Side-chain replacements in a minibinder against a sulfurtransferase

The site on this sulfurtransferase from Pseudomonadota posed a mixed chemical problem. Its helices and loops presented aromatic and aliphatic side chains among lysines, arginines and free backbone groups, so a binder had to cover nonpolar surface while accommodating charge and hydrogen bonding close by. All structures and binding outcomes described here were computed, with no affinity measurements behind them.

Target sequence: MKRDEEGYLVNPEDWTKEIAIELAKEEQLELNDECWIVIDFIRDYYSKRKIVVDIRHVVKHLVNELDYDKKQARNQIFKLFPYGYVKQACKIAGMKRPRGWSSG

Starting minibinder, 80 residues: MIYSIEWLKKVLKKKNLVLEVGFGPPYFFLVFDKDTKKATELGEVKNPDKTTKKEIKKLFKAAKKFNKRAFRVAEKEVLQ

Predicted complex (target, then binder):
Amino acid sequence: MKRDEEGYLVNPEDWTKEIAIELAKEEQLELNDECWIVIDFIRDYYSKRKIVVDIRHVVKHLVNELDYDKKQARNQIFKLFPYGYVKQACKIAGMKRPRGWSSG
Amino acid sequence: MIYSIEWLKKVLKKKNLVLEVGFGPPYFFLVFDKDTKKATELGEVKNPDKTTKKEIKKLFKAAKKFNKRAFRVAEKEVLQ
Repeated sequence: MKRDEEGYLVNPEDWTKEIAIELAKEEQLELNDECWIVIDFIRDYYSKRKIVVDIRHVVKHLVNELDYDKKQARNQIFKLFPYGYVKQACKIAGMKRPRGWSSG
Repeated sequence: MIYSIEWLKKVLKKKNLVLEVGFGPPYFFLVFDKDTKKATELGEVKNPDKTTKKEIKKLFKAAKKFNKRAFRVAEKEVLQ
């Protein structure tokens, strides 16, 4: 599996759940059920649209799935991924590094 | 003065503030405060890689109501 200089998968198609767990370990994260709800949504959105889902759509997804309001969902994403949505959640979900405006 | 997004993220990170840029257009800034565990949407930006001092001041001032610490950090560390 190829990774870029920031540790993102070069090819999202190489991703497996086992790889996600390894990427999370590098971030000192254990992936709980809510992490997987986020990761699976990012992957599903990518599989259908071939683009990385914006955090606002993830917020909406959590509102619908976990009975949060938008503020709670936003806070929860960063509690699950404290160093950033792109840098952690998208990276662990096997997305390519977004150009120029990603976290970190 | 023009600020790069990488510099902004670096300066804020030292104070436990994680700056996130939402995908655009329109692009928008969010800040996650690791101390309070609150994420605040700061507002829209035209070009995340070329933000002016005025733009940063406006964004953090508008967010002051929701995150006073983030405003004070920006005031001391970014807007000086």

In the starting model, the binder met the target mainly through three strands and nearby loops. Binder Phe23, Phe28 and Phe32 supplied aromatic contacts, Glu20 hydrogen-bonded to the target backbone, and Glu41 paired with target Arg56. Each variant was made from, and compared with, the best design at that point, called the parent sequence.

F28Y, in the binder's second strand, was predicted to weaken binding. Phe28 had rested against target Asp54, Ile55 and Arg56, whereas the tyrosine variant could not be placed reliably on the target. The replacement added only a hydroxyl to the ring, and the contacts did not reveal why that was costly in this sequence. The starting design remained the parent sequence.

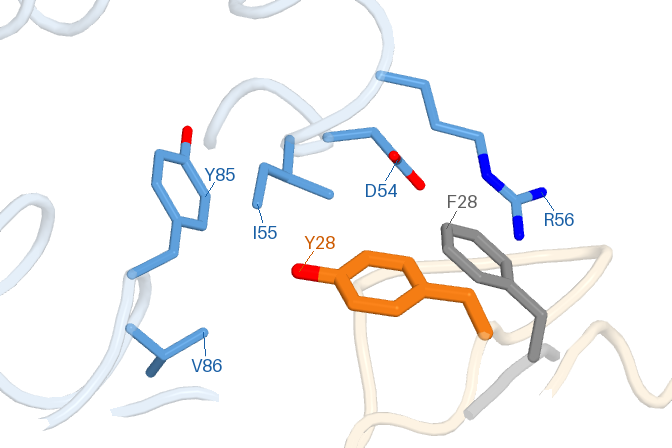
F28Y, with the old side chain in gray, the new one in orange, and target Asp54, Ile55, Arg56, Tyr85 and Val86 in blue. In every panel, a dashed line is a polar contact in that particular model; the text counts only contacts that most of the models share.

E6N, in the first helix, was disfavored by the calculation. Binder Glu6 had made no lasting contact with the target, yet with asparagine the binding arrangement became uncertain. Asparagine is a poorer helix former than glutamate, so an effect on the binder's own fold was possible, although no interface contact explained the result.

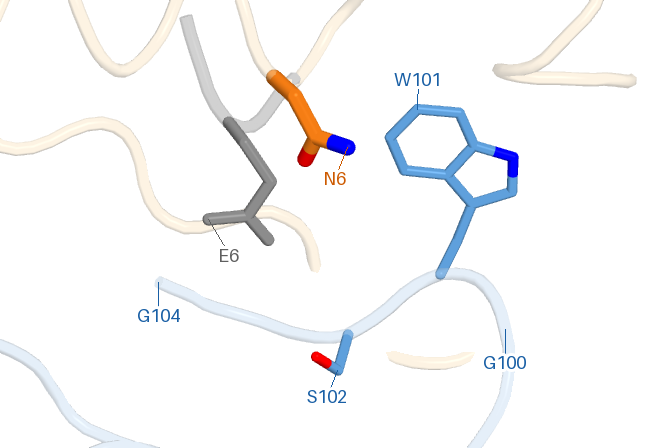
E6N, shown with target Gly100, Trp101, Ser102 and Gly104.

L30M, in the second strand, was predicted to strengthen binding. Leu30 had touched target Arg74, and Met30 kept that contact while also reaching Ile55 and Phe78. The longer, unbranched side chain probably followed this nonpolar surface more closely. Elsewhere, binder Val18, Leu19 and Glu20 gained contacts around target Ser103 and Gly104, while binder Val21 lost target Trp101 and binder Phe23 lost target Val52 and Val53. Met30 was carried forward.

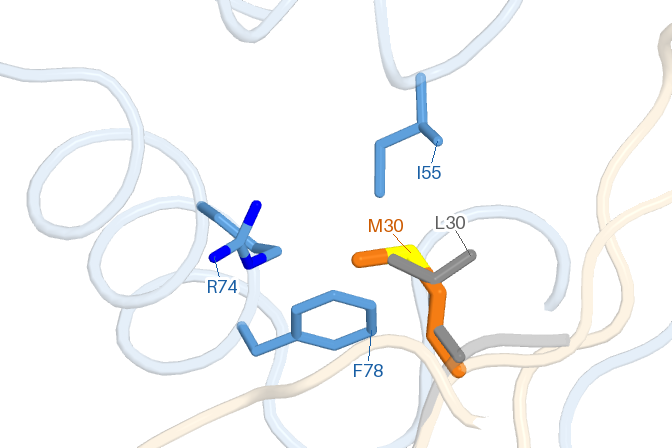
L30M beside target Ile55, Arg74 and Phe78.

With V21N, in the first strand, predicted binding was reduced. In the parent sequence, Val21 had shared a backbone hydrogen bond with target Ser102; Asn21 lay against target Trp101 instead. Binder Phe23 recovered target Val52 and Val53, but the contacts of binder Lys9, Val18 and Leu19 with target Gly104 disappeared. A short polar amide may have offered the tryptophan ring too little to repay those losses.

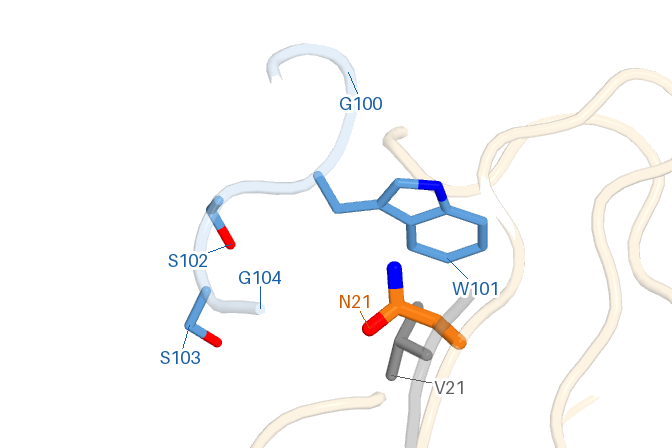
V21N with the target segment from Gly100 to Gly104.

F28W was computed to be strongly unfavorable. The phenyl ring on the second strand had fitted against target Asp54, Ile55 and Arg56, and with tryptophan no dependable model of the complex emerged. The larger indole was probably too bulky for that space, which suggested that aromatic character alone was insufficient there.

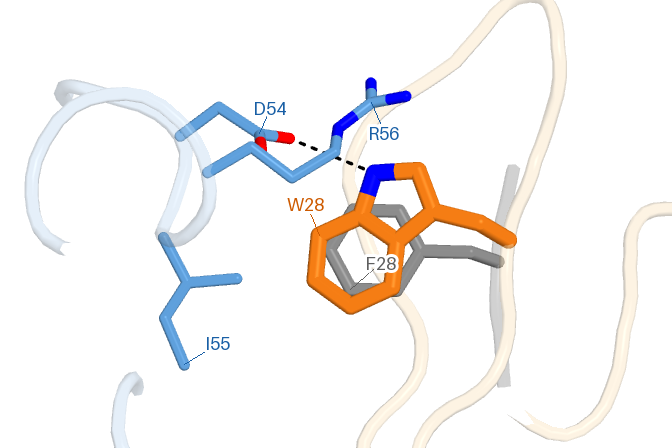
F28W next to target Asp54, Ile55 and Arg56.

V21R was expected to enhance affinity. Arg21 exchanged valine's backbone hydrogen bond to target Ser102 for contact with Trp101. Binder Phe23 regained target Val52 and Val53 along with a backbone hydrogen bond to Asp54, while the contacts with target Gly104 were lost. Asparagine had produced a similar rearrangement with the opposite outcome, so the difference plausibly lay in arginine's long chain and flat, cationic end, both well suited to an indole ring. The parent sequence now carried Met30 and Arg21.

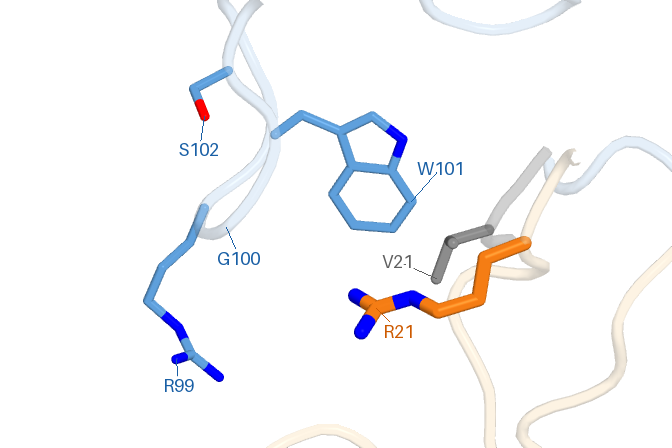
V21R with target Arg99, Gly100, Trp101 and Ser102.

D49E, in a binder loop, was predicted to weaken binding greatly. Asp49 had only grazed target Arg99, and Glu49 made no persistent contact with the target. The charge was the same and the side chain just one methylene longer, so the small change at the interface did not account for the size of the penalty.

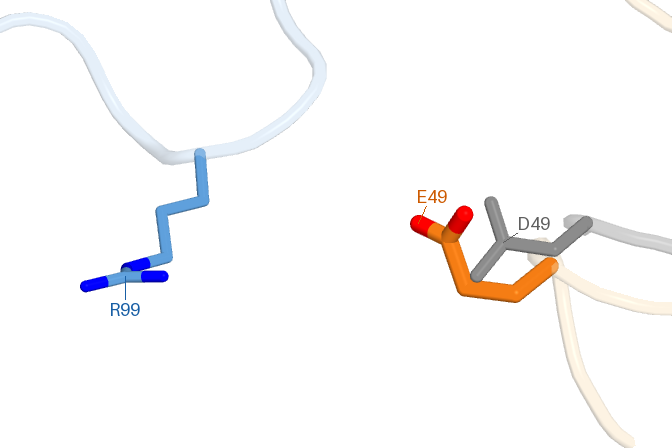
D49E, shown with target Arg99.

A39R, in the third strand, was heavily disfavored by the calculation. Ala39 had sat against target Arg74 and Phe78, with a backbone hydrogen bond to Asn75. The arginine variant had no well-defined position on the target. A long side chain probably could not fit where the strand approached the target helix so closely, and its positive charge would also have faced Arg74.

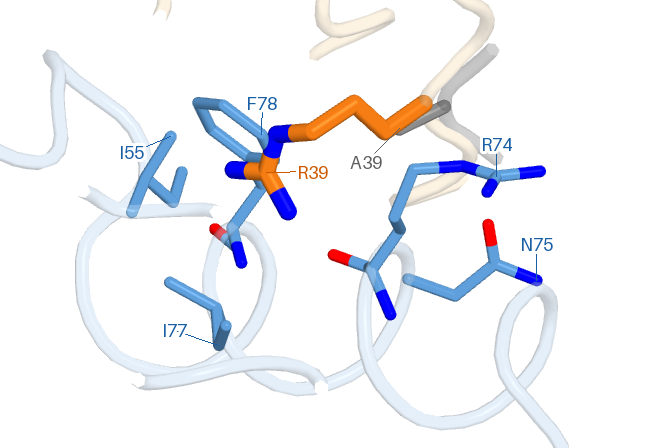
A39R laid onto the parent's pose, with target Ile55, Arg74, Asn75, Ile77 and Phe78.

K9S, in the first helix, was expected to reduce affinity. Lys9 had brushed target Ser102 and Gly104, and the shorter serine held no regular contact. Such marginal interactions gave only a weak explanation; serine's lower preference for helices may also have contributed. Lys9 was retained.

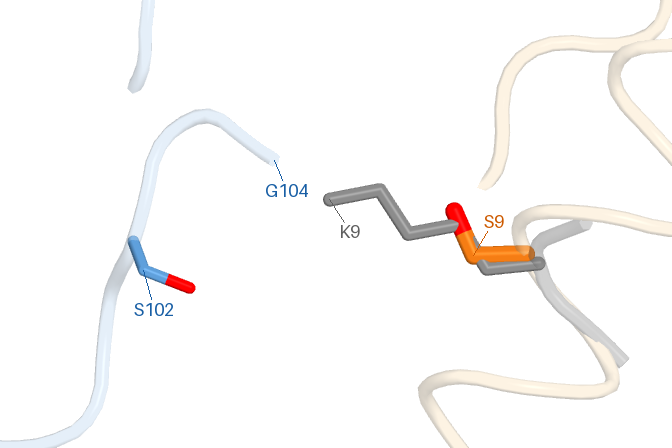
K9S with target Ser102 and Gly104.

For F23N, in the loop after the first strand, predicted binding was sharply reduced. Phe23 had nestled among target Val52, Val53, Asp54, Val86, Pro98 and Trp101, with its backbone hydrogen-bonded to Asp54. With asparagine, the calculation no longer settled on a trustworthy complex. A small amide was presumably a poor substitute for a ring that filled this largely hydrophobic pocket.

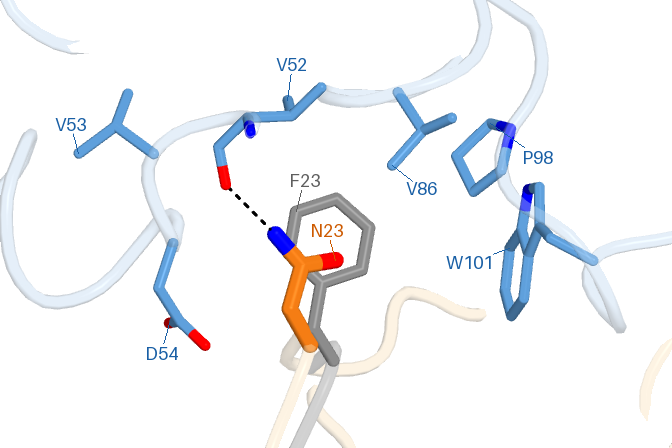
F23N among target Val52, Val53, Asp54, Val86, Pro98 and Trp101.

F66E, in the second helix, was strongly favored by the calculation. Phe66 had had no consistent partner on the target, whereas Glu66 formed a salt bridge with target Arg74. That arginine already lay against binder Met30 and Ala39, so the carboxylate probably helped by compensating a positive charge that the interface partly covered. Glu66 joined Met30 and Arg21 in the parent sequence.

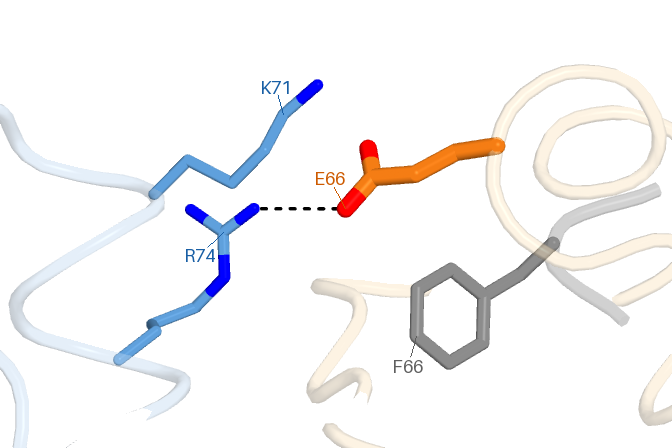
F66E, with the old binder laid onto the new pose, beside target Lys71 and Arg74.

F28Y, made this time in the updated parent sequence, left predicted binding essentially unchanged. Tyr28 preserved the ring's contacts with target Asp54, Ile55 and Arg56 and added a hydrogen bond to Asp54. That bond may only have repaid the cost of removing water from the polar groups. The same replacement had been unfavorable in the starting design, so its effect appeared to depend on the rest of the interface. Phe28 was kept.

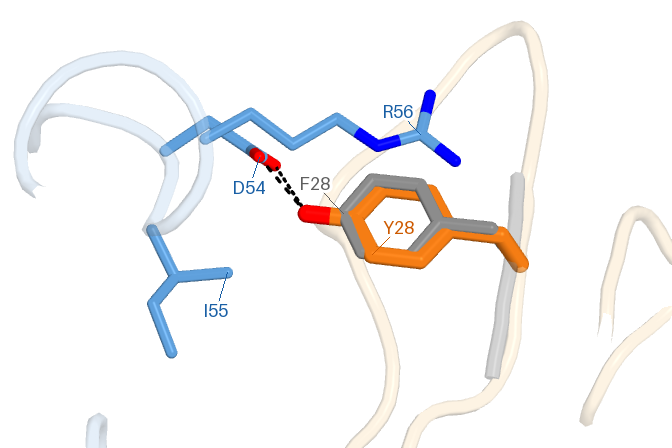
F28Y with target Asp54, Ile55 and Arg56.

F23E was computed to be highly unfavorable. Glu23 retained the backbone hydrogen bond to target Asp54 but gave up the ring's packing throughout the pocket. Binder Phe32 also lost target Pro82, although binder Glu20 gained a hydrogen bond to the backbone of target Val86. A carboxylate likely suited neither the nonpolar pocket nor the neighboring Asp54. Together with F23N, this pointed to the hydrophobic side chain as the main contribution of position 23.

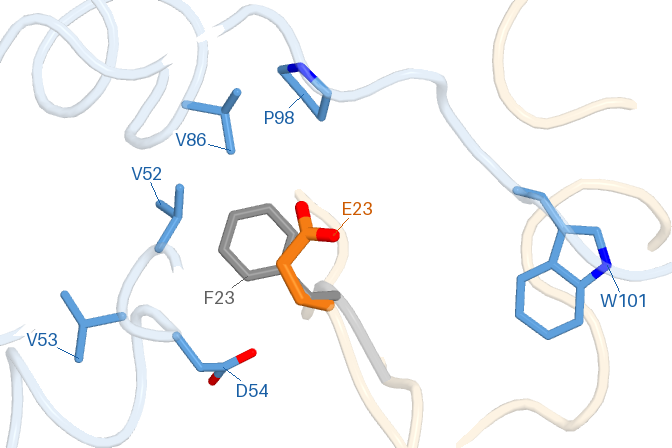
F23E with target Val52, Val53, Asp54, Val86, Pro98 and Trp101.

G22W, in the same binder loop, was expected to reduce affinity substantially. Gly22 had made only glancing contact with target Asp54 and Trp101, and the tryptophan variant could not be positioned with any certainty. Glycine takes little room and permits backbone angles that other residues resist, so an indole may have crowded the interface or distorted the loop that presented Phe23.

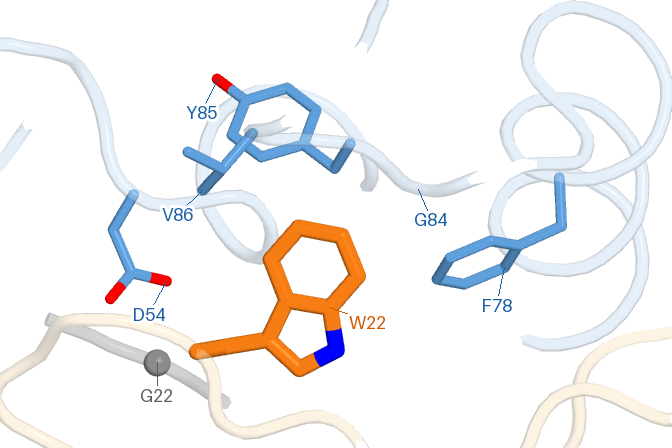
G22W, shown with target Asp54, Phe78, Gly84, Tyr85 and Val86.

E41R, in the third strand, was predicted to weaken binding severely. Glu41 had formed a salt bridge with target Arg56, and after the charge reversal no reliable bound arrangement was found. The likely cause was that an attractive pair had become two neighboring positive charges, on a target surface that also carried Arg74.

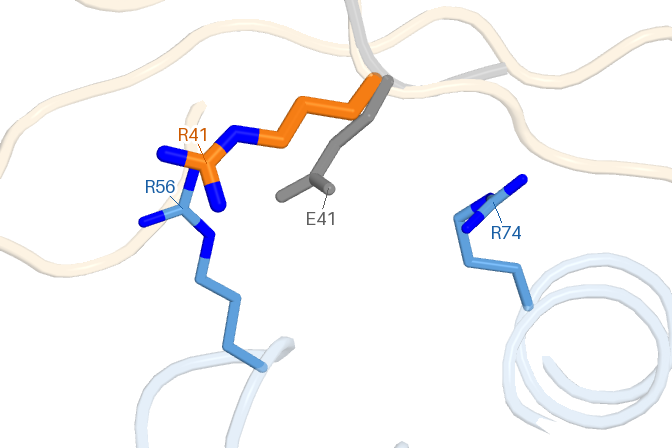
E41R laid onto the parent's pose, with target Arg56 and Arg74.

The calculation strongly disfavored A39S. In the parent sequence, Ala39 had made backbone hydrogen bonds to target Arg74 and Asn75 and had tucked against Arg74 and Phe78. The serine variant's placement was unresolved. Because even an added hydroxyl was poorly tolerated, the bulk and charge of arginine were probably not the whole problem at this position, which seemed to need a side chain both small and nonpolar.

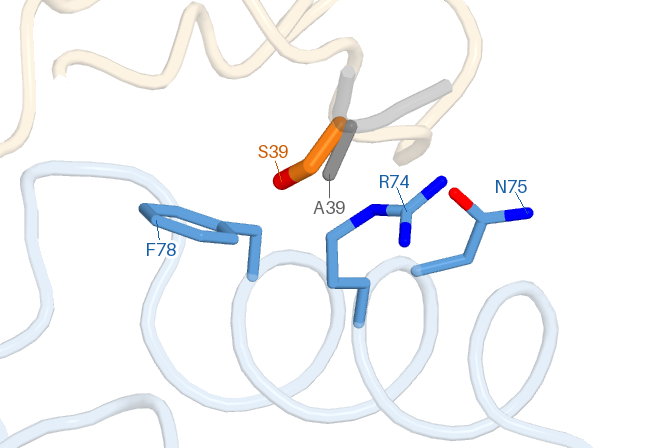
A39S laid onto the parent's pose, with target Arg74, Asn75 and Phe78.

With E20F, in the first strand, predicted binding was greatly reduced. Glu20 had lain along target Phe78, Gly84 and Tyr85 and hydrogen-bonded to the backbone of Tyr85. The variant was modelled in a different pose, with Phe20 against target Ile37 and Leu66. A phenyl ring could not replace the carboxylate as a hydrogen-bond acceptor, and the shift suggested that Glu20 had helped hold the binder in register.

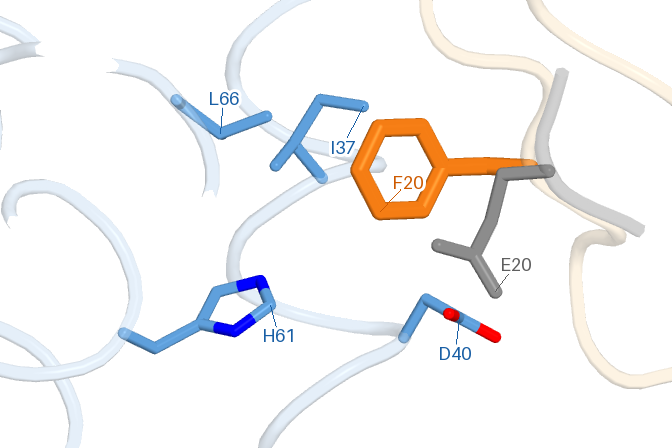
E20F, with the old binder laid onto the new pose, alongside target Ile37, Asp40, His61 and Leu66.

The best design in the series combined L30M, V21R and F66E. Its predicted binding was much improved over the start, and its interface was modelled with confidence.

Final sequence: MIYSIEWLKKVLKKKNLVLERGFGPPYFFMVFDKDTKKATELGEVKNPDKTTKKEIKKLFKAAKKENKRAFRVAEKEVLQ

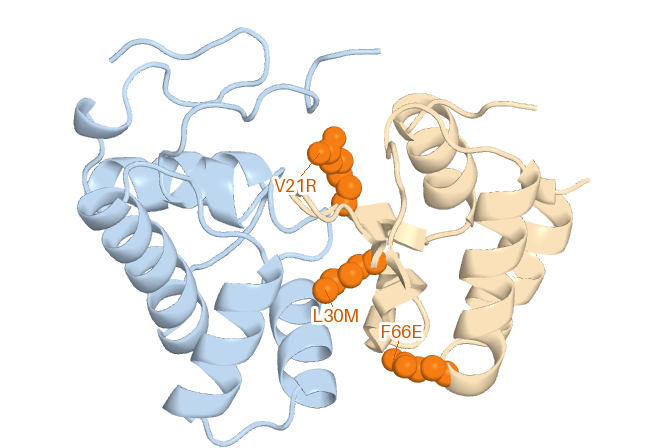
The final complex, with the target in pale blue, the binder in pale orange, and the side chains that differ from the start as orange spheres.

Overall, the predictions favored a binder with closely fitted nonpolar side chains. Binder Phe23 filled the pocket lined by target Val52, Val53, Val86, Pro98 and Trp101, Phe28 covered the target stretch from Asp54 to Arg56, and a flexible Met30 lay against target Ile55 and Arg74. Alanine suited binder position 39, where the strand ran close to the target helix. Binder Val18, Phe32, Lys34 and Lys37 also contacted the target, but were never varied.

Around that packing, the predictions favored charged residues with specific partners: binder Glu41 for target Arg56, Glu66 for target Arg74, Glu20 for the backbone of target Tyr85, and Arg21 for the ring of target Trp101. They argued against polar replacements for binder Phe23, tryptophan at positions 22 and 28, a larger or more polar residue at 39, a positive charge at 41 and a phenyl ring at 20. Replacements at binder positions 6, 9 and 49 were also computed to be unfavorable, so having little contact with the target did not make a position safe to change.